Designing a nanobody against the Leptospira ATP synthase epsilon chain

The target is the ATP synthase epsilon chain of an unclassified Leptospira: MSEATNVKTLKLSILSPERNLFTGEASSVIVPGEVGSFGIYPNHAPLIASMDVGIIQIRLLDGETIKMVVDGGFVEVKNGYVNILADSADTIDTIDAKVVEAKLAEISKEPASSHKVKEIKKAKTRILLKQN

The starting nanobody, numbered sequentially like the target, is: EVQLAESGGGLVEPGGSLRLSCAASGRISDDTVMGWGRQAPGKQRELVATIFASGFLYYVDSVKGRFTISRDNAKNTVYLQMNSLKPEDTAVYYCNAYEIRGGGQAKPSWGQGTQVTVSS

Here is the predicted structure of the unmutated complex.
Amino acid sequence: MSEATNVKTLKLSILSPERNLFTGEASSVIVPGEVGSFGIYPNHAPLIASMDVGIIQIRLLDGETIKMVVDGGFVEVKNGYVNILADSADTIDTIDAKVVEAKLAEISKEPASSHKVKEIKKAKTRILLKQN
Amino acid sequence: EVQLAESGGGLVEPGGSLRLSCAASGRISDDTVMGWGRQAPGKQRELVATIFASGFLYYVDSVKGRFTISRDNAKNTVYLQMNSLKPEDTAVYYCNAYEIRGGGQAKPSWGQGTQVTVSS
């Protein structure tokens, strides 16, 4: 642990409207971009990107990972800072898989719409996070 | 451990302005994420405005264009300028800070809160 000198880090903050979901150092973060997930590492070029519904994965300096679902938003990368604004989010501790599965079943009965598509993705992503 | 003290709350008429201050008891690093939350009676606390460590600013949609967050590092103080106040802005306003300490998730420090009441 104390031998990891010279390791470059990200200074990462993830907010939702309700709270600060994470603030701290990370070795990398994977974010759900609109065209696919991508990784952000130290020395990443400046970037502003929109996020889709998906899973953020944070790799901590000790090798541990933190995962959370976000329901869209955006990410800014600048000078080793990574700032994420999520439209809404859940962590593994806040997800009740049975409630989410019941909600998915109810949503699936709705007429086709862009709202339905997004709500299904939100539910399926939460189920996926809980399974892993 | 940083202690935060809010001031500047009060009673104001709709359309009025208030400036909140949040003084920190100790030195705050440039990497500290600071902000304001608020809690109206019977509601959950919500974030209002945040200064990210990079200097990037976040505002909840309901206050964009009306509220301005700023930071004076020499005074270890963060401010919230609230203009065009509305009755729905009535709440206890809390300052917060997240210090980056390496390797892990920061724990927040919160102040005691200052009451803002907007009514005629």
């Amino acid at each position: 642990m104390s031998e990891a000198t010279n390791v470059k880090t990200l200074k990462l903050s993830i907010l939702s409207p309700e709270r600060n979901l994470f603030t701290g150092e990370a070795s990398s973060v994977i974010v759900p971009g609109e065209v696919g997930s991508f990784g952000i590492y130290p020395n990443h070029a400046p970037l502003i990107a929109s996020m889709d519904v998906g899973i953020i994965q944070i790799r901590l300096l000790d090798g541990e990972t933190i995962k959370m679902v976000v329901d869209g938003g955006f990410v800014e990368v600048k000078n080793g800072y990574v700032n994420i604004l999520a439209d809404s989010a859940d962590t593994i501790d806040t997800i009740d898989a049975k409630v989410v599965e019941a909600k998915l079943a109810e949503i699936s009965k709705e007429p086709a719409s862009s709202h339905k598509v997004k709500e299904i993705k939100k539910a399926k992503t939460r189920i996926l996070l809980k399974q892993n | 451990e940083v202690q935060l003290a809010e001031s500047g709350g009060g009673l104001v008429e709709p359309g009025g302005s208030l400036r909140l201050s949040c003084a920190a008891s100790g030195r705050i690093s440039d990497d500290t994420v600071m902000g304001w939350g608020r809690q109206a009676p019977g509601k959950q606390r919500e974030l209002v405005a945040t200064i990210f460590a990079s200097g990037f600013l976040y505002y909840v949609d309901s206050v964009k264009g009306r509220f301005t967050i700023s930071r004076d590092n020499a005074k270890n103080t963060v401010y919230l300028q609230m203009n065009s106040l509305k009755p729905e802005d009535t709440a206890v306003y809390y300052c917060n800070a997240y210090e980056i300490r390496g390797g892990g998730q920061a724990k927040p420090s919160w102040g005691q809160g200052t009451q803002v009441t907007v009514s005629s």

All structures and binding effects here are computed rather than measured, and could be mistaken.

True or false: Phe52→Leu/Ser54→Ala/Gly102→Glu is predicted to favor binding over the starting sequence. False; it is predicted to disfavor it. In CDR2, Phe52 rests against target Ser13, Leu15, Asn83 and Leu85, while the smaller leucine keeps only Asn83. Ala54 lacks the hydroxyl that bonded to target Asn83, and Glu102 in CDR3 finds no lasting partner. The pose shifts, and the starting sequence remains the parent.

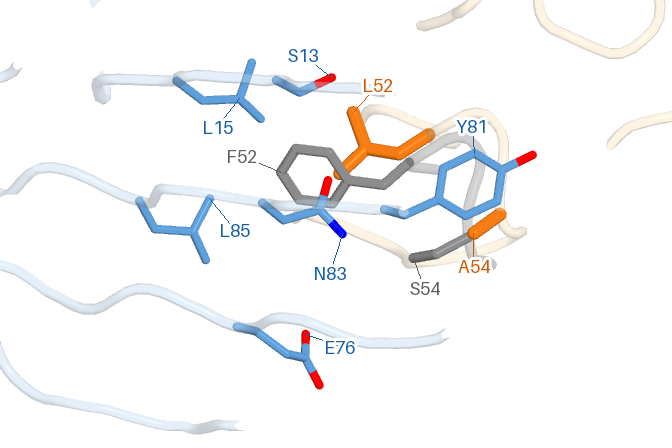
Phe52→Leu/Ser54→Ala near target Ser13, Leu15, Asn83 and Leu85, with old side chains gray, new ones orange and target residues blue. The close-ups each come from a single predicted structure, whose polar contacts are dashed; the discussion ignores those that don't recur across predictions.

If Tyr58→Arg/Tyr98→Met were the only difference from the parent sequence, would predicted binding stay the same? No, it would decrease. Tyr58 in CDR2 covers target Leu15 and Leu85, whereas arginine, in a different pose, forms a salt bridge with target Asp87. In CDR3, Met98 gives up the tyrosine's contacts with target Asn20 and Thr23. The new charge pair apparently cannot repay these losses.

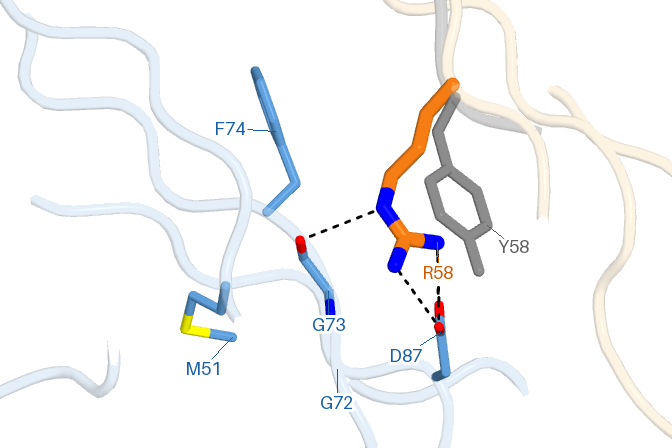
Tyr58→Arg near target Gly73, Phe74 and Asp87, with the old binder laid onto the new pose.

Assume Tyr98→Thr/Ile100→Tyr/Gly102→Lys is introduced in CDR3. Is binding predicted to drop? No, it is predicted to rise, and this design becomes the parent sequence. Tyr100 keeps the isoleucine's contacts with target Lys11, Thr23 and Gly24, adds Leu12 and Tyr81, and hydrogen-bonds to Ser13. Lys102 takes over contact with the target's acidic Glu25, while Thr98 retains only Thr23. Broader coverage and complementary charge may both help, though the edits cannot be credited separately.

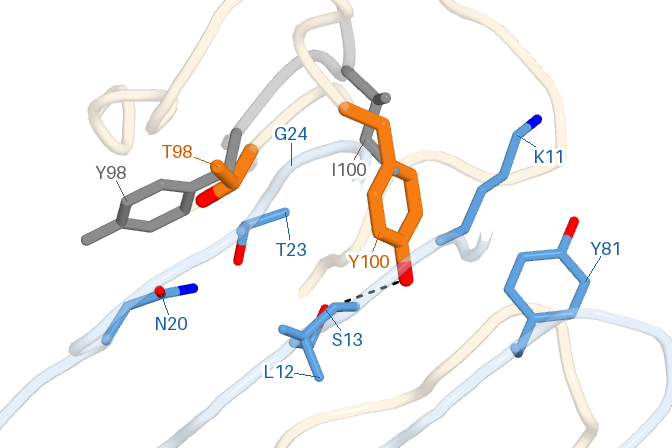
Ile100→Tyr/Tyr98→Thr near target Lys11, Ser13, Thr23 and Tyr81.

Does Val33→Asn/Thr50→Asp/Lys102→Glu improve predicted binding? No, it is a large regression. Asn33 in CDR1 gains a hydrogen bond to target Ser13, but Asp50 in CDR2 only grazes the Leu15 that threonine leaned on, and Glu102 loses most contact with target Glu25. Placing acids beside a leucine and a glutamate is probably costly.

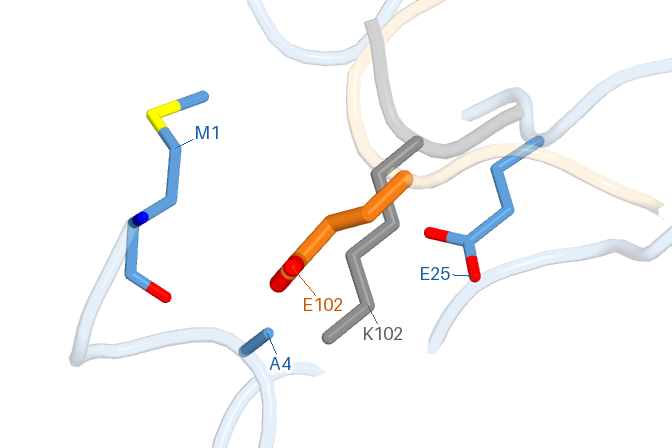
Lys102→Glu with target Met1, Ala4 and Glu25.

True or false: relative to the parent sequence, Asp31→Gly/Pro108→Phe is expected to favor binding. False; it is expected to disfavor it strongly. Asp31 in CDR1 makes a salt bridge with target Lys11 and a hydrogen bond to Tyr81, and glycine has no side chain for either. Pro108 in CDR3 touches target Asn20, where phenylalanine may be too bulky. No reliable pose emerges to test these ideas.

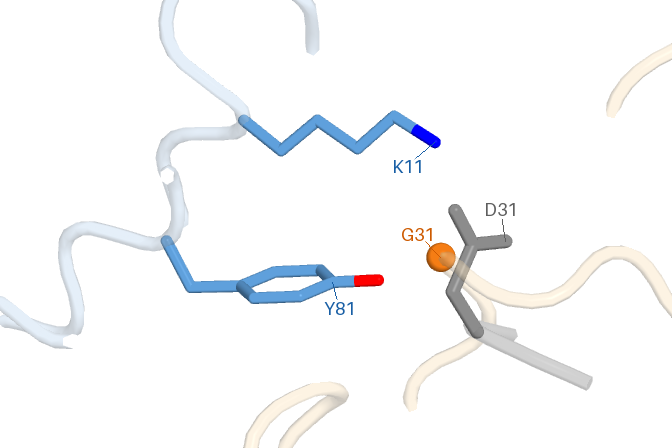
Asp31→Gly near target Lys11 and Tyr81, with the variant laid onto the earlier pose.

With Thr50→Ser/Tyr100→Gly/Arg101→Met as the only difference, would modelled binding hold steady? No, it would fall sharply. The binder's placement becomes uncertain. Glycine removes the ring spanning target Lys11, Thr23 and Tyr81, a plausible cause, and serine lacks a methyl group to offer target Leu15. Arg101 in CDR3 bonds to target Glu25 through its backbone, which methionine could in principle still do.

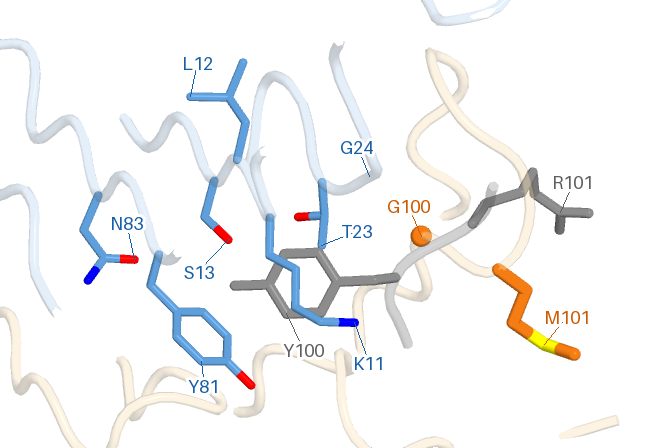
Tyr100→Gly/Arg101→Met with target Lys11, Ser13, Thr23 and Tyr81.

Suppose the parent sequence receives Asp31→Asn/Tyr100→Arg/Lys102→Gly. Is binding predicted to drop? Yes, steeply. There is no dependable pose, but the chemistry suggests a charge mismatch. Target Lys11 loses its acidic partner and would have a positive arginine for a neighbor, while target Glu25 loses the binder's lysine.

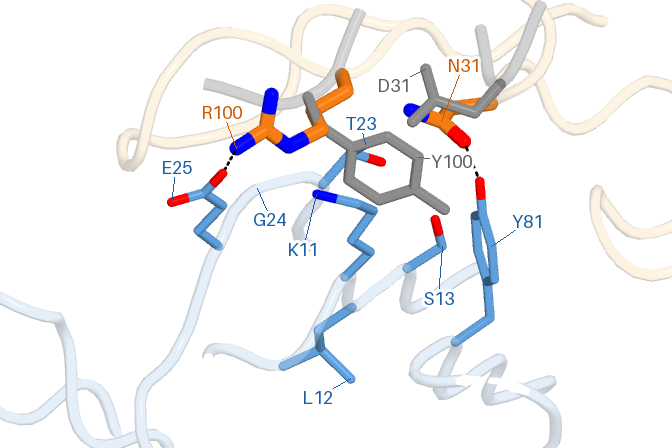
Tyr100→Arg/Asp31→Asn with target Lys11, Glu25 and Tyr81.

Is the Phe52→Tyr design a predicted improvement? No, it is a major step back. The ring still meets target Ser13 and Asn83 but leaves Leu15 and Leu85, and binder Tyr100 loses its hydrogen bond to Ser13. Since only a hydroxyl is added, this partly hydrophobic site seems to accommodate it poorly.

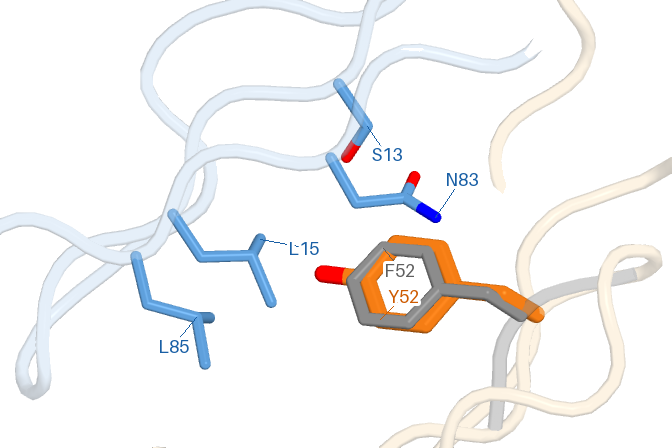
Phe52→Tyr among target Ser13, Leu15, Asn83 and Leu85.

True or false: Phe56→Ile/Arg101→Pro/Gly104→Ala should favor binding in the model. False; it heavily disfavors it. No trustworthy pose is found. Isoleucine replaces a CDR2 ring that lies on target Glu76 and Leu85. Proline lacks a backbone NH and could upset the pairing with target Glu25, while alanine may restrict CDR3 where Gly104 skims the target.

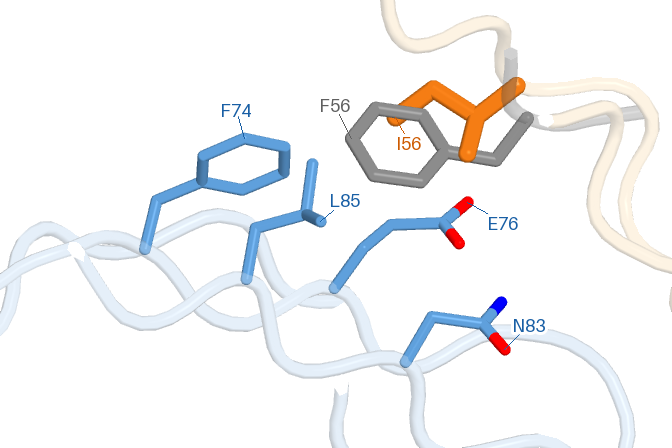
Phe56→Ile with target Phe74, Glu76, Asn83 and Leu85.

If Ser54→Asp were the sole edit, would computed binding remain the same? No, it would decrease greatly. In the parent sequence, Ser54 hydrogen-bonds to target Glu76 and Asn83, with a backbone bond to Lys78. Aspartate cannot donate a bond as the hydroxyl does and probably repels Glu76. The design has no convincing pose.

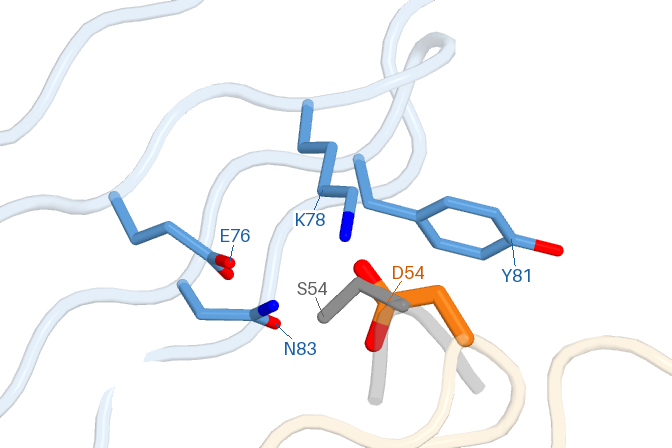
Ser54→Asp near target Glu76, Lys78 and Asn83, with the variant laid onto the earlier pose.

Assume Val33→Leu/Phe52→Tyr is introduced. Is binding expected to drop? Yes, it is expected to drop. Leu33 settles against target Thr23, which valine only brushes. Tyr52 keeps both target leucines this time but loses Ser13, and binder Tyr100 again loses its bond there. The decline is milder than with Tyr52 alone, so Leu33 may partly compensate.

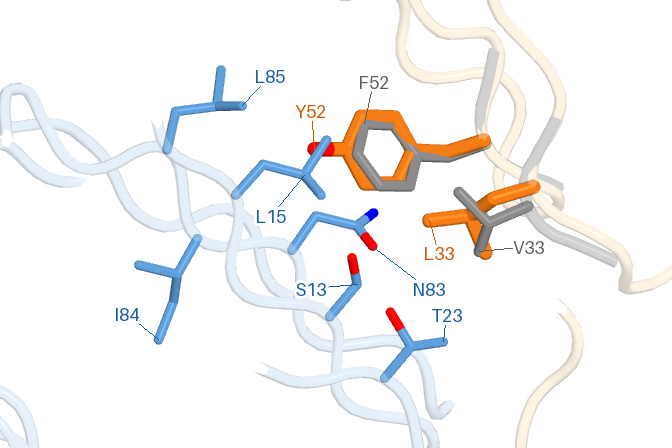
Phe52→Tyr/Val33→Leu near target Ser13, Leu15, Thr23 and Leu85.

Does Ser54→Thr represent an improvement in predicted binding? Yes, and this design becomes the parent sequence. Threonine preserves the hydrogen bonds to target Glu76 and Asn83 and now also nestles against Glu76, although the backbone bond to Lys78 goes. The extra methyl group probably fills space while leaving the hydroxyl available.

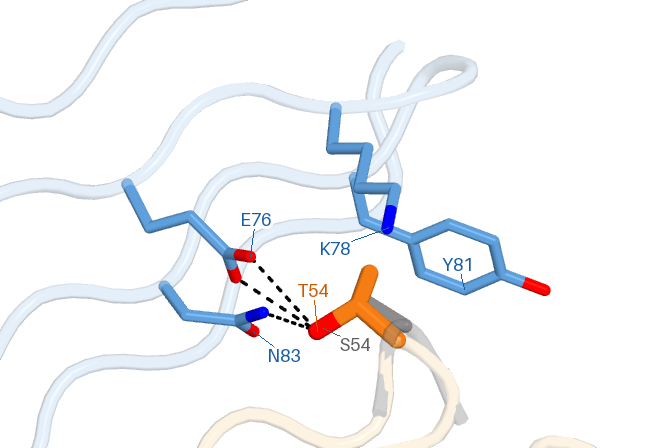
Ser54→Thr among target Glu76, Lys78, Tyr81 and Asn83.

True or false: Thr54→Asp/Tyr100→Ile is predicted to favor binding over the parent sequence. False; it is predicted to weaken it greatly. The pose is unresolved. Aspartate again replaces the hydroxyl beside target Glu76, and isoleucine earlier lacked the tyrosine's reach to target Leu12 and Tyr81. Asp54 is damaging by itself, so the share due to Ile100 is unclear.

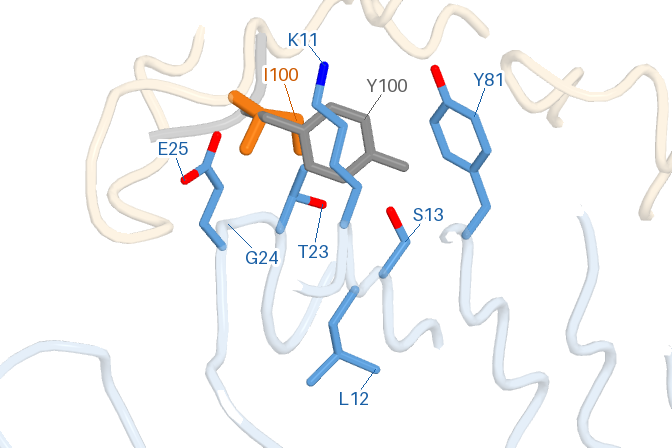
Tyr100→Ile near target Lys11, Leu12 and Tyr81, with the variant laid onto the earlier pose.

If Phe56→Trp/Glu99→Gly were the only difference, would predicted binding be unchanged? No, it would increase, making this the parent sequence. Tryptophan keeps target Glu76, Asn83 and Leu85 and extends to Phe74. Position 99 in CDR3 scarcely meets target Thr23 before or after, and binder Tyr100 loses its bond to Ser13. The larger ring is a plausible source of the gain, though glycine could contribute by changing the loop's flexibility.

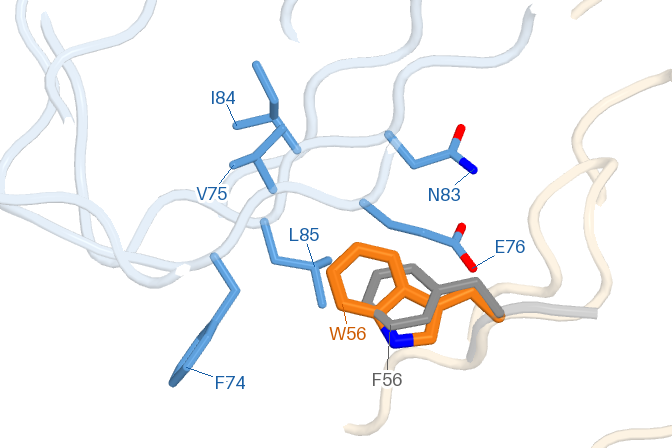
Phe56→Trp against target Phe74, Glu76, Asn83 and Leu85.

Suppose Asp31→Phe/Gly99→Val/Tyr100→Glu is introduced. Is binding predicted to drop? Yes, by a wide margin. Neither Phe31 nor Val99 holds a stable contact. Glu100 takes over the salt bridge to target Lys11 but abandons Leu12, Thr23, Gly24 and Tyr81, and binder Arg101 loses its backbone bond to target Glu25. Relocating the charge pair does not appear to replace the lost surface.

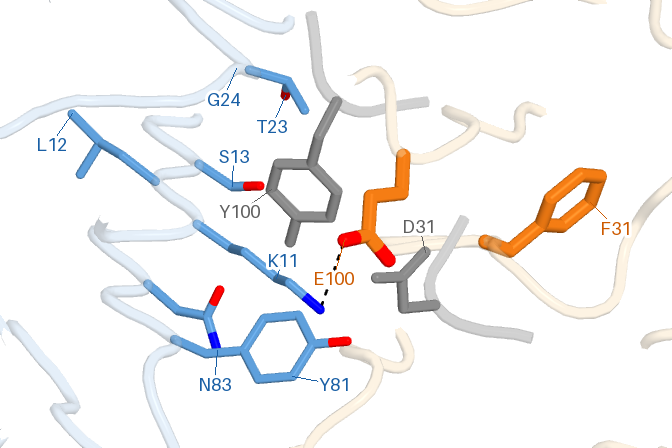
Tyr100→Glu/Asp31→Phe near target Lys11, Thr23 and Tyr81.

The best design carries Ser54→Thr/Phe56→Trp/Tyr98→Thr/Glu99→Gly/Ile100→Tyr/Gly102→Lys and is predicted to bind far better than the start, with a confidently modelled interface: EVQLAESGGGLVEPGGSLRLSCAASGRISDDTVMGWGRQAPGKQRELVATIFATGWLYYVDSVKGRFTISRDNAKNTVYLQMNSLKPEDTAVYYCNATGYRKGGQAKPSWGQGTQVTVSS

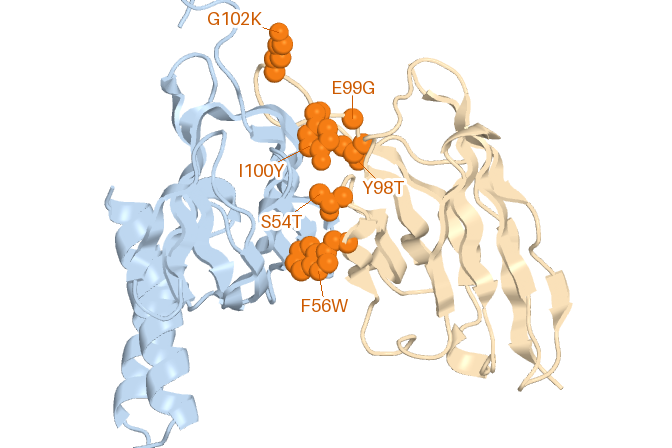
The final complex, with the target pale blue, the binder pale orange and side chains that differ from the start as orange spheres.

The predictions favor covering this target's strands with aromatic side chains: binder Phe52 over target Leu15 and Leu85, Trp56 reaching Phe74, Tyr58 on Leu85, and Tyr100 between Lys11, Thr23 and Tyr81. Binder position 54 prefers a small hydroxyl side chain, with threonine ahead of serine, for target Glu76 and Asn83. The favored designs also pair binder Asp31 with target Lys11 and binder Lys102 with target Glu25, and keep backbone bonds from framework Leu47 and CDR3 Arg101 and Ala106 to target Pro17, Glu25 and Thr23, respectively.

The clearest things to avoid, each tested alone, are tyrosine at 52 and aspartate at 54. Combined edits also argue, less directly, against shrinking the aromatic residues, trading them for charges, removing the acid at 31, or placing acids at 50 and 102.